The target was the ATP synthase epsilon chain.

Target sequence: MLKIKIITKNKTIESNLEANSIIMPTTLGPAGVLNNHDNMVILLNVGIAVVECVNEKRKYLIKNGVCKILNNSITLLCDNCETKEEINIKQAKMDKEKYQKEVDQININKDEYQKSYKKLEEAKFKIMMMEN

Starting minibinder sequence: MSEKEKELKKEAKKVFRVYVDIVKESELPEKLIEALGFDQVSVKSNPKVKKLMAKLSRLLVEAVVEKKEESLEELQKILDE

The predicted pose of the binder on its target:
């Protein structure tokens, strides 16, 4: 089984979560990890990480971070990590509307577009987390 | 330096930059460094990339754990190159 550690700069979210698999949002797209995966380090992107435990699935909204895979030990070091209970759905819906308008601006420059687009994606994932 | 090696080093620096940014903002950076242990993981089998990762990891420990300002300056310089 996989042993998963999820850490942010301020706290440990999961210290030793046993799981059959994890699907992570990476900069190269979603990545699935099972037992005996190659050792590597990966950049995480904004999205939902899904951990398949024996009797349940756990979901974590990840903003940015890095992931180390060493043997069957997986460590996620995240800038931020939120569970369903931590998400403010009203604020997420307001954020989605706000950042959609910013992304749609005709004169938005490249840097502002990328910042607003990432925030828009985060808001959409928060809503998605709450709808399932 | 080959194009492949240059790309591998660039990718290693990207990973390390994110790692450093998170560790710098932590109240207990030593625990994060111990928990993640990047010095034990090869991004690729390339010896020069391994050497770069080892150097970056050593500088991070010196900067954050031993509070050596010179090491922090060198770390930032390498990552910005």
């Amino acid at each position: 089984m996989l042993k998963i550690k999820i850490i942010t700069k301020n706290k440990t979210i999961e210290s030793n979560l046993e799981a059959n698999s994890i699907i992570m949002p990476t900069t190269l797209g979603p990545a699935g990890v099972l037992n005996n995966h190659d050792n590597m380090v990966i950049l995480l992107n904004v999205g939902i990480a899904v951990v398949e435990c024996v009797n349940e699935k756990r979901k974590y909204l990840i903003k940015n971070g890095v992931c180390k895979i060493l043997n069957n030990s997986i460590t996620l070091l995240c800038d931020n990590c939120e569970t369903k209970e931590e998400i403010n759905i009203k604020q997420a819906k307001m954020d989605k509307e706000k950042y959609q308008k910013e992304v749609d601006q005709i004169n938005i420059n490249k840097d502002e577009y990328q910042k607003s687009y990432k925030k828009l994606e985060e808001a959409k994932f928060k809503i998605m987390m709450m709808e399932n | 330096m080959s194009e492949k090696e240059k790309e591998l080093k660039k990718e290693a620096k990207k990973v390390f930059r994110v790692y450093v940014d998170i560790v710098k903002e932590s109240e207990l950076p030593e625990k994060l460094i111990e928990a993640l242990g990047f010095d034990q993981v090869s991004v690729k089998s390339n010896p020069k990339v391994k050497k770069l990762m080892a150097k970056l990891s050593r500088l991070l420990v010196e900067a954050v754990v031993e509070k050596k300002e010179e090491s922090l300056e060198e770390l930032q310089k390498i990552l910005d190159e």

All structures and outcomes were computed, and none was measured in a laboratory.

## Trial 1: V15→N

Binder V15, which sat in helix 1 against target V41 and L43, was mutated to asparagine. The mutation was predicted to be severely damaging. No reliable complex emerged, probably because a polar amide suited this hydrophobic patch poorly.

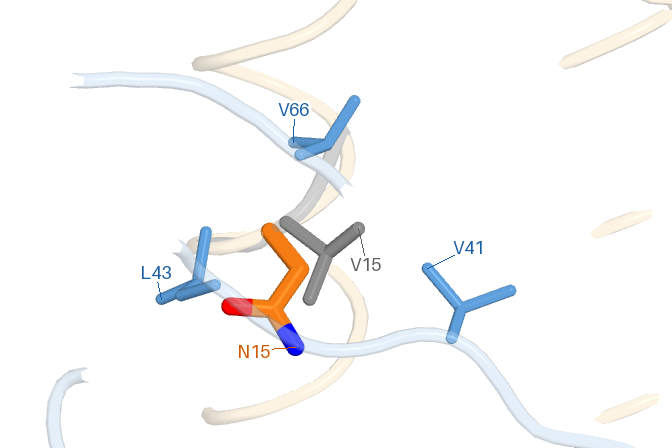
V15→N overlaid on the parent pose near target V41, L43 and V66, with the old side chain gray, the new one orange and target residues blue. These views use one predicted model apiece and draw its polar contacts as dashes; the text follows the consensus of the predictions, so the two can differ.

## Trial 2: V15→I

V15→I placed a slightly larger hydrophobic residue at the same binder position, facing target V41 and L43. It was predicted to be neutral, and the starting design remained the parent sequence. Isoleucine kept both contacts, and both it and binder Y19 reached target V66, suggesting room for an extra carbon but little gain from it.

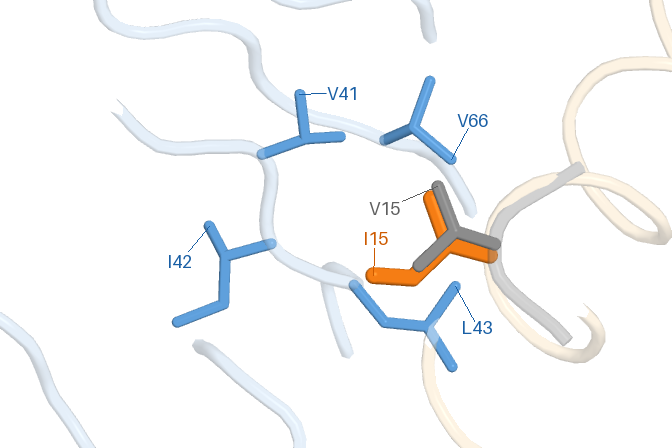
V15→I beside target V41, I42, L43 and V66.

## Trial 3: A35→G

A35→G removed a methyl group in binder helix 2 that had grazed target K5, I7, K68 and T75. This was predicted to weaken binding. Glycine made no lasting target contact, and its flexibility may also have loosened the helix.

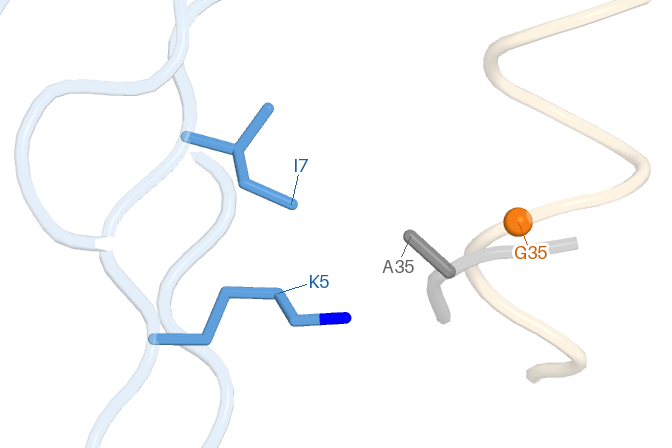
A35→G near target K5 and I7.

## Trial 4: Y19→S and E25→I

In binder helix 1, Y19→S replaced a ring resting on target L77, while E25→I replaced a carboxylate that formed a salt bridge with target K9 and lay near target D79. The pair was predicted to be strongly deleterious, and the binder could not be placed with confidence. Loss of aromatic packing was a plausible cause, although neither mutation was tested alone.

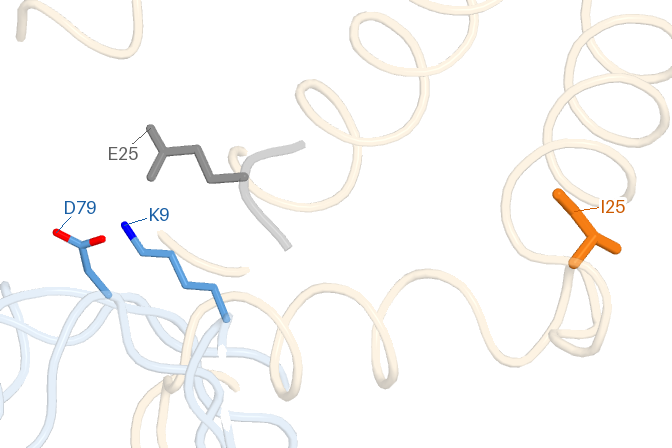
E25→I superimposed on the parent pose, with target K9 and D79.

## Trial 5: E25→D and Q40→E

E25→D shortened the binder's acidic side chain near target K9 and D79, and Q40→E charged a loop residue that had brushed target L70. Together they were predicted to be advantageous, and the variant became the parent sequence. D25 only grazed target K9, and E40 had no persistent contact. Less repulsion from target D79 may have outweighed the lost salt bridge, but the two contributions were not separated.

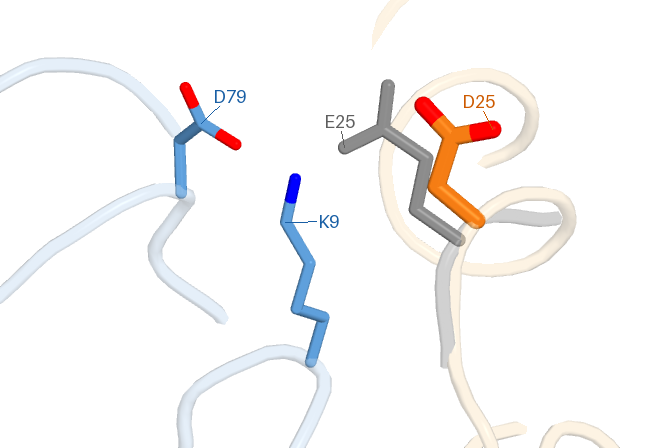
E25→D with target K9 and D79.

## Trial 6: V15→I, L32→Y and K44→E

This trial combined V15→I, facing target V41 and L43, with L32→Y in binder helix 2, facing target K9 and L77, and K44→E at a loop position without a regular partner. The combination was predicted to be damaging. I15 kept its contacts, whereas Y32 left target L77, lay against I7 and K9, and hydrogen-bonded to the T8 backbone. Binder E27 gained a backbone hydrogen bond with target K9. Since V15→I had been neutral, the other mutations were likelier causes.

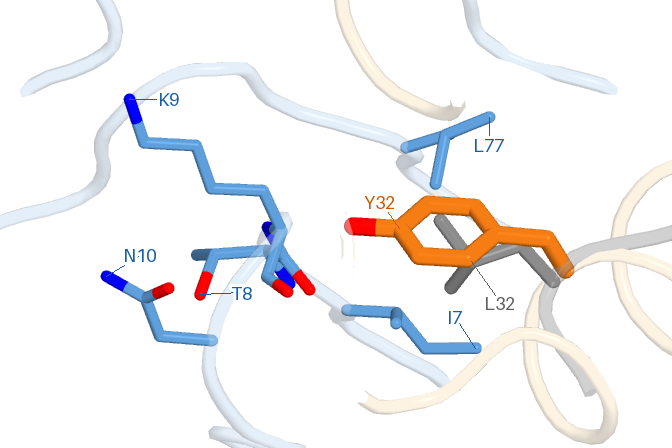
L32→Y among target I7, T8, K9, N10 and L77.

## Trial 7: Y19→R, L36→A and V41→I

Y19→R replaced the binder's ring on target L77. In the binder loop, L36→A shortened a residue touching target K68, T75 and L77, and V41→I enlarged one touching target M40, V41 and K68. Binding was predicted to weaken greatly, and no dependable pose was found. Removing two hydrophobic contacts around target L77 may have been responsible, though no mutation was isolated.

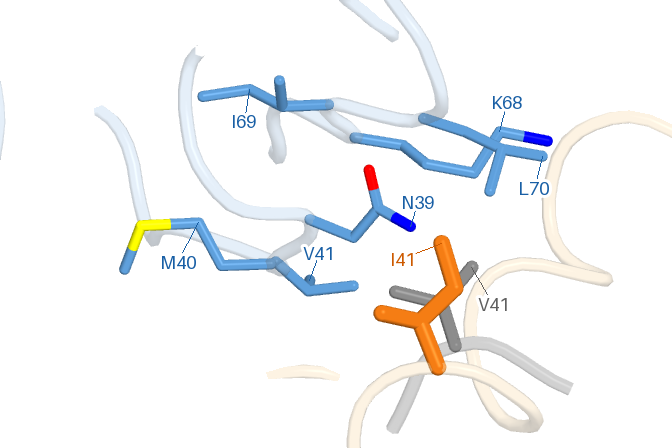
Binder V41→I near target M40, V41, K68 and L70.

## Trial 8: V43→Q

Binder loop residue V43, which had no consistent target contact, was mutated to glutamine. The change was predicted to be deleterious. Q43 also found no partner, and the backbone hydrogen bond from binder G37 to target K68 disappeared. The loop may have shifted, but direct contacts offered no explanation.

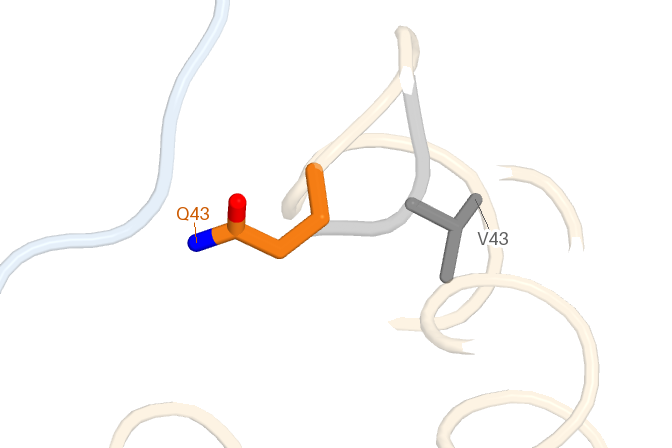
V43→Q with the parent binder overlaid on the new pose and no target residue close enough to draw.

## Trial 9: L36→Q

L36→Q altered the binder residue whose side chain lay on target K68, T75 and L77 and whose backbone hydrogen-bonded to K68. It was predicted to weaken binding. Glutamine held none of these contacts, suggesting that a hydrophobic side chain was needed to seat the loop on the target strands.

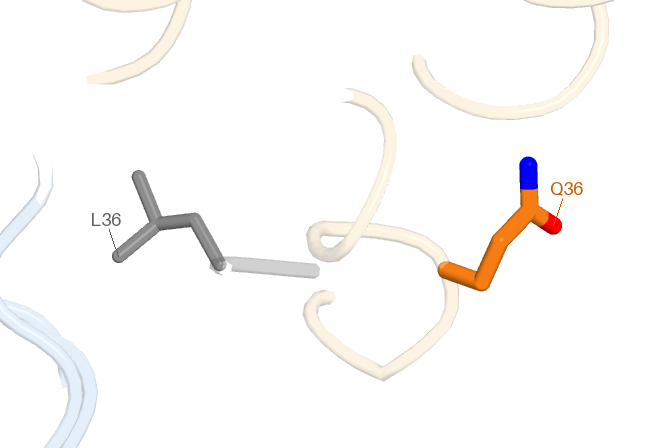
L36→Q with the parent binder laid over the new pose and no target residue within drawing range.

## Trial 10: F38→K

Binder F38, a loop residue contacting target V41 and V66, was replaced by lysine. This mutation was predicted to be highly damaging and left no credible pose. A flexible, charged side chain was probably a poor substitute for a ring against two valines.

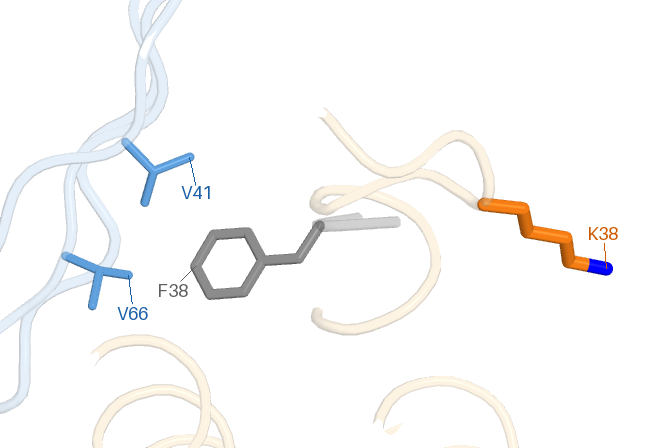
F38→K placed on the parent pose beside target V41 and V66.

## Trial 11: I22→E

I22→E introduced an acid where binder helix 1 met target K9, L77, C78 and D79. A large weakening of binding was predicted, with no trustworthy complex. The likely costs were lost hydrophobic packing and a partly buried negative charge next to target D79.

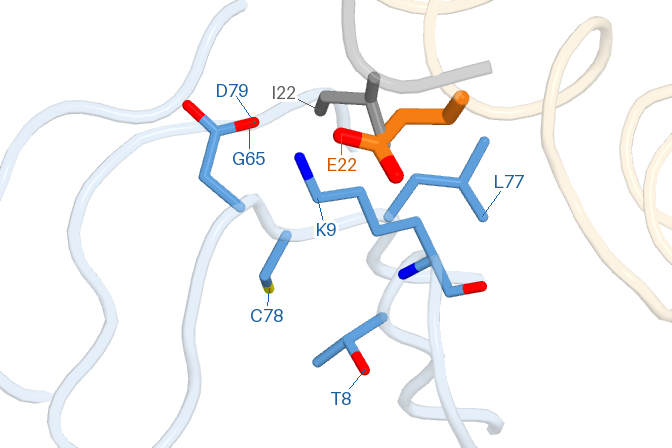
I22→E near target K9, L77, C78 and D79.

## Trial 12: V15→E

V15→E put a charge at the binder position resting on target V41 and L43. It was predicted to be deleterious. E15 retained only target V41. Binder L36 lost its packing on target K68 and T75, and binder F38 left target V41, although binder L32 gained target I7. As with asparagine, polarity appeared to suit this patch poorly.

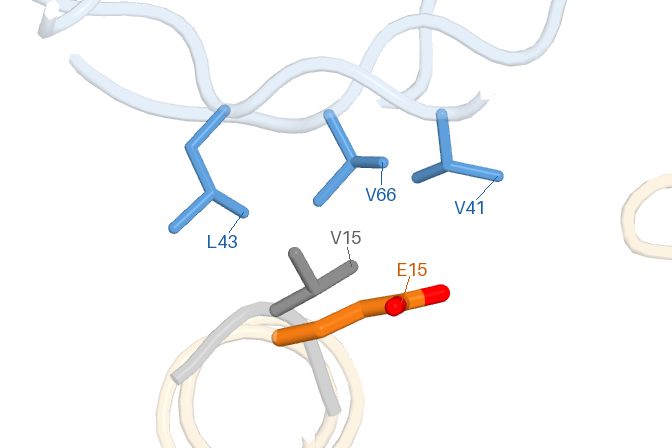
V15→E facing target V41, L43 and V66.

## Trial 13: L32→S and A35→L

In binder helix 2, L32→S shrank a residue contacting target K9 and L77, and A35→L enlarged one skimming target K5, I7 and T75. The two were predicted to be severely deleterious. S32 kept only target L77. A backbone hydrogen bond to target K68 appeared at binder L35 and vanished at G37, while binder E27 and L28 reached target K9 and K11, respectively. The helix may have been repositioned unfavorably, by either mutation or both.

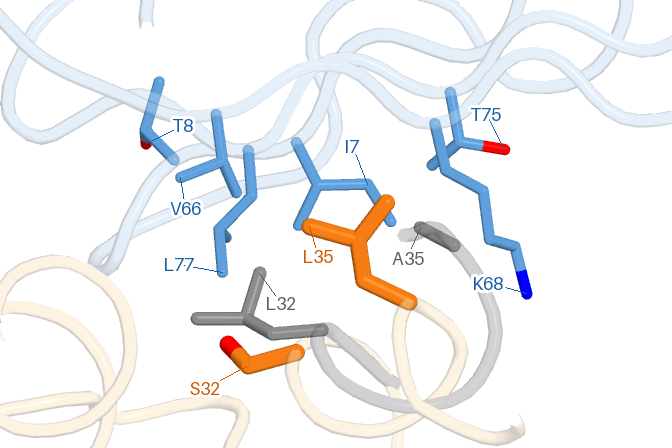
A35→L and L32→S near target I7, K68, T75 and L77, with the parent binder overlaid on the new pose.

## Trial 14: K14→G, S26→N and L32→F

K14→G removed a binder side chain lightly touching target L43. Alongside it, S26→N changed a loop residue hydrogen-bonded to the target K9 backbone, and L32→F enlarged one lying on target K9 and L77. The set was predicted to be very damaging, and no convincing pose remained. A destabilized helix 1 or crowding near target K9 could have contributed.

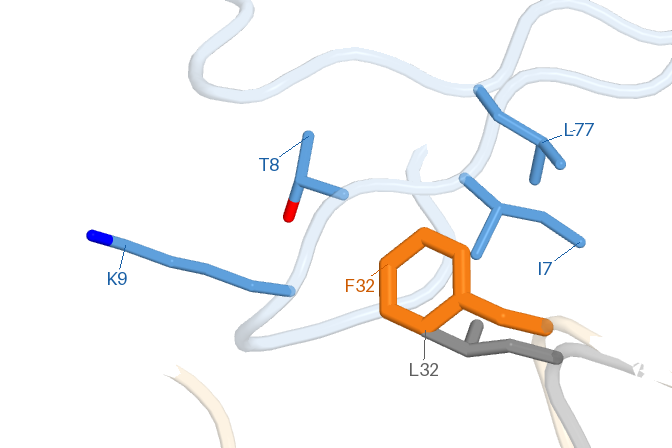
L32→F with target I7, T8, K9 and L77.

## Trial 15: A54→K

A54→K added a charge in binder helix 3, at a position without sustained target contact. It was predicted to be tolerated, with no clear gain, and was not carried forward. K54 also stayed off the target, which probably explained the result, although binder L36 lost its packing against target K68.

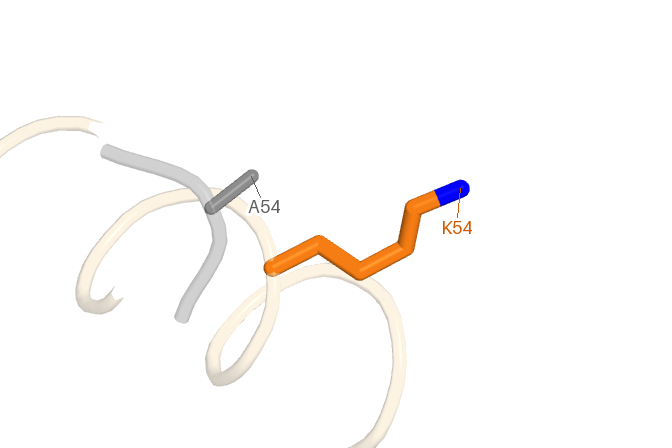
A54→K, with no target residue near enough to show.

## Trial 16: L36→F

L36→F placed an aromatic ring at the binder loop position covering target K68, T75 and L77. The mutation was predicted to be beneficial and entered the parent sequence. F36 preserved those contacts and the backbone hydrogen bond to target K68, and added target V66 and C67. The larger nonpolar side chain probably covered more of the surface that glutamine had failed to hold.

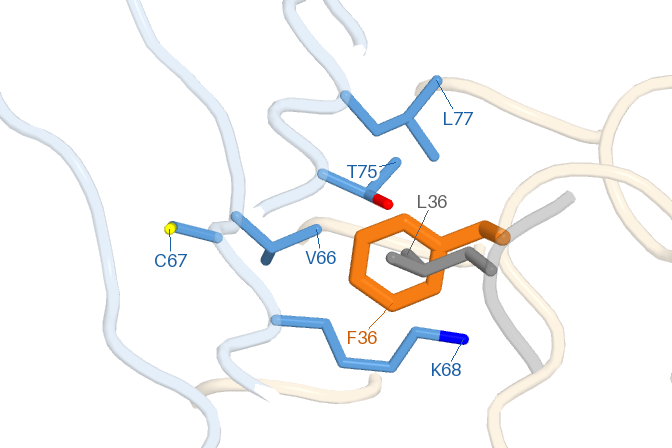
L36→F against target V66, C67, K68, T75 and L77.

## Trial 17: K44→F

Binder loop residue K44, in marginal contact with target N39, was mutated to phenylalanine. This was predicted to strengthen binding, giving a new parent sequence. F44 settled on target V41. Binder V43 gained target K68, while binder V41 lost target V41 and K68. The ring may have extended the hydrophobic interface as the loop rearranged.

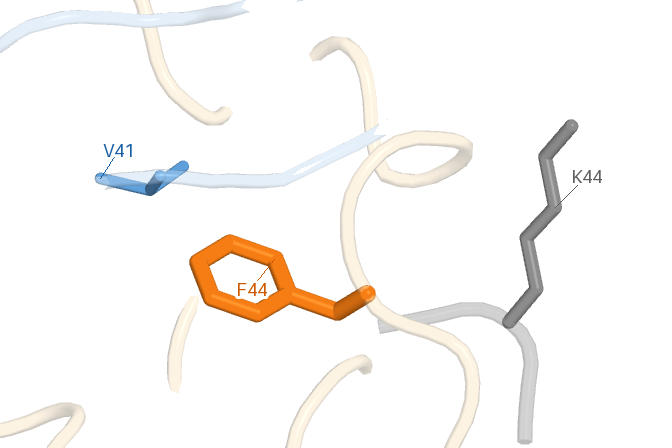
K44→F beside target V41, with the parent binder superimposed on the new pose.

## Trial 18: S26→Q, A35→Q and F38→T

S26→Q lengthened the binder residue bonded to the target K9 backbone, A35→Q enlarged one grazing target K5, I7 and T75, and F38→T removed a ring from target V41. The mutations were predicted to weaken binding sharply, and the complex could not be modelled reliably. Loss of the ring was a plausible cause, given F38→K, but either glutamine could also have contributed.

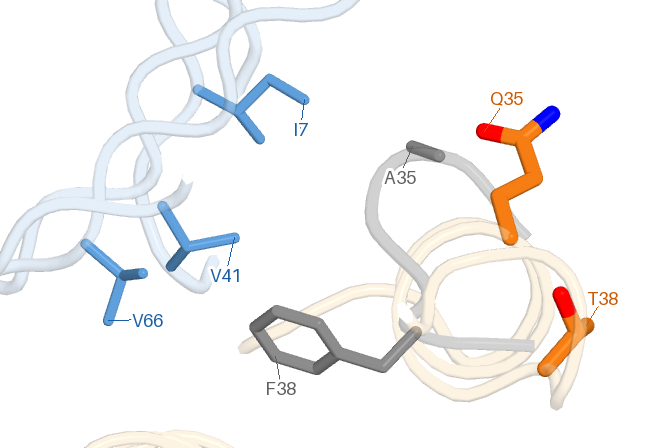
A35→Q and F38→T overlaid on the parent pose near target I7, V41 and V66.

## Trial 19: V15→I, G37→Q and V43→Q

V15→I, facing target V41 and L43, was combined with two binder loop mutations. G37→Q changed a residue whose backbone bonded to target K68, and V43→Q changed one that now lay on target V41, K68 and L70. The combination was predicted to be advantageous and was retained.

I15 and Q37 kept the earlier contacts, and Q43 hydrogen-bonded to the backbone of target V41. Binder F36 gained target V41, and binder V41 packed against target M40 and V41. V43→Q had been predicted to be deleterious alone, so its effect may have depended on the altered loop around it, although no single mutation could be credited.

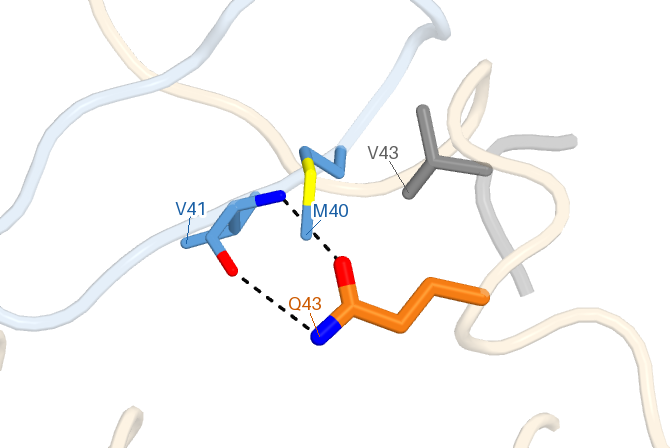
V43→Q near target M40 and V41, with the parent binder laid over the new pose.

## Final design and target preferences

The best design came from trial 19 and carried V15→I, E25→D, L36→F, G37→Q, Q40→E, V43→Q and K44→F. Together, these mutations were predicted to strengthen binding greatly over the starting design.

Final sequence: MSEKEKELKKEAKKIFRVYVDIVKDSELPEKLIEAFQFDEVSQFSNPKVKKLMAKLSRLLVEAVVEKKEESLEELQKILDE

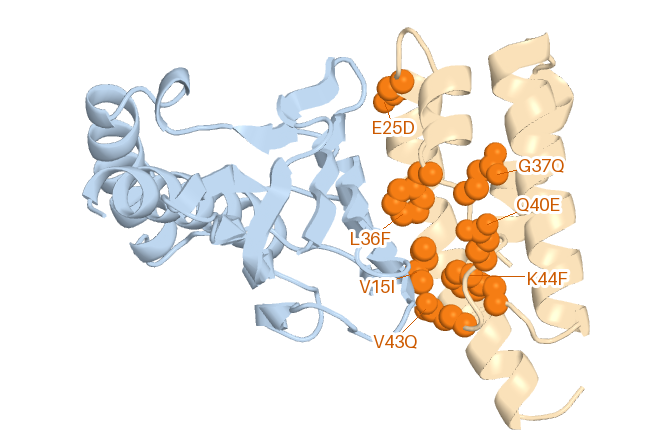
The whole final complex, with the target pale blue, the binder pale orange and side chains differing from the start as orange spheres.

The predictions favored hydrophobic coverage of the target strands around V41, L43, V66 and L77. Binder helix 1 supplied it through valine or isoleucine at position 15, V18, Y19 and I22, and helix 2 through L32. In the binder loop, phenylalanine was favored at positions 36, 38 and 44, with single mutations supporting each.

The favored polar contacts involved backbone atoms: binder S26 and Q43 bonded to the main chain of target K9 and V41, respectively, and the main chain of binder Q37 bonded to target K68. The salt bridge to target K9 appeared dispensable, although binder D25 was favored only in a pairing with E40.

The predictions disfavored polar or charged replacements at binder positions 15, 22, 36 and 38, and glycine at 35. Every variant that replaced binder Y19, S26 or L32 also fared worse, but always alongside other mutations, so the case for preserving those residues was less direct.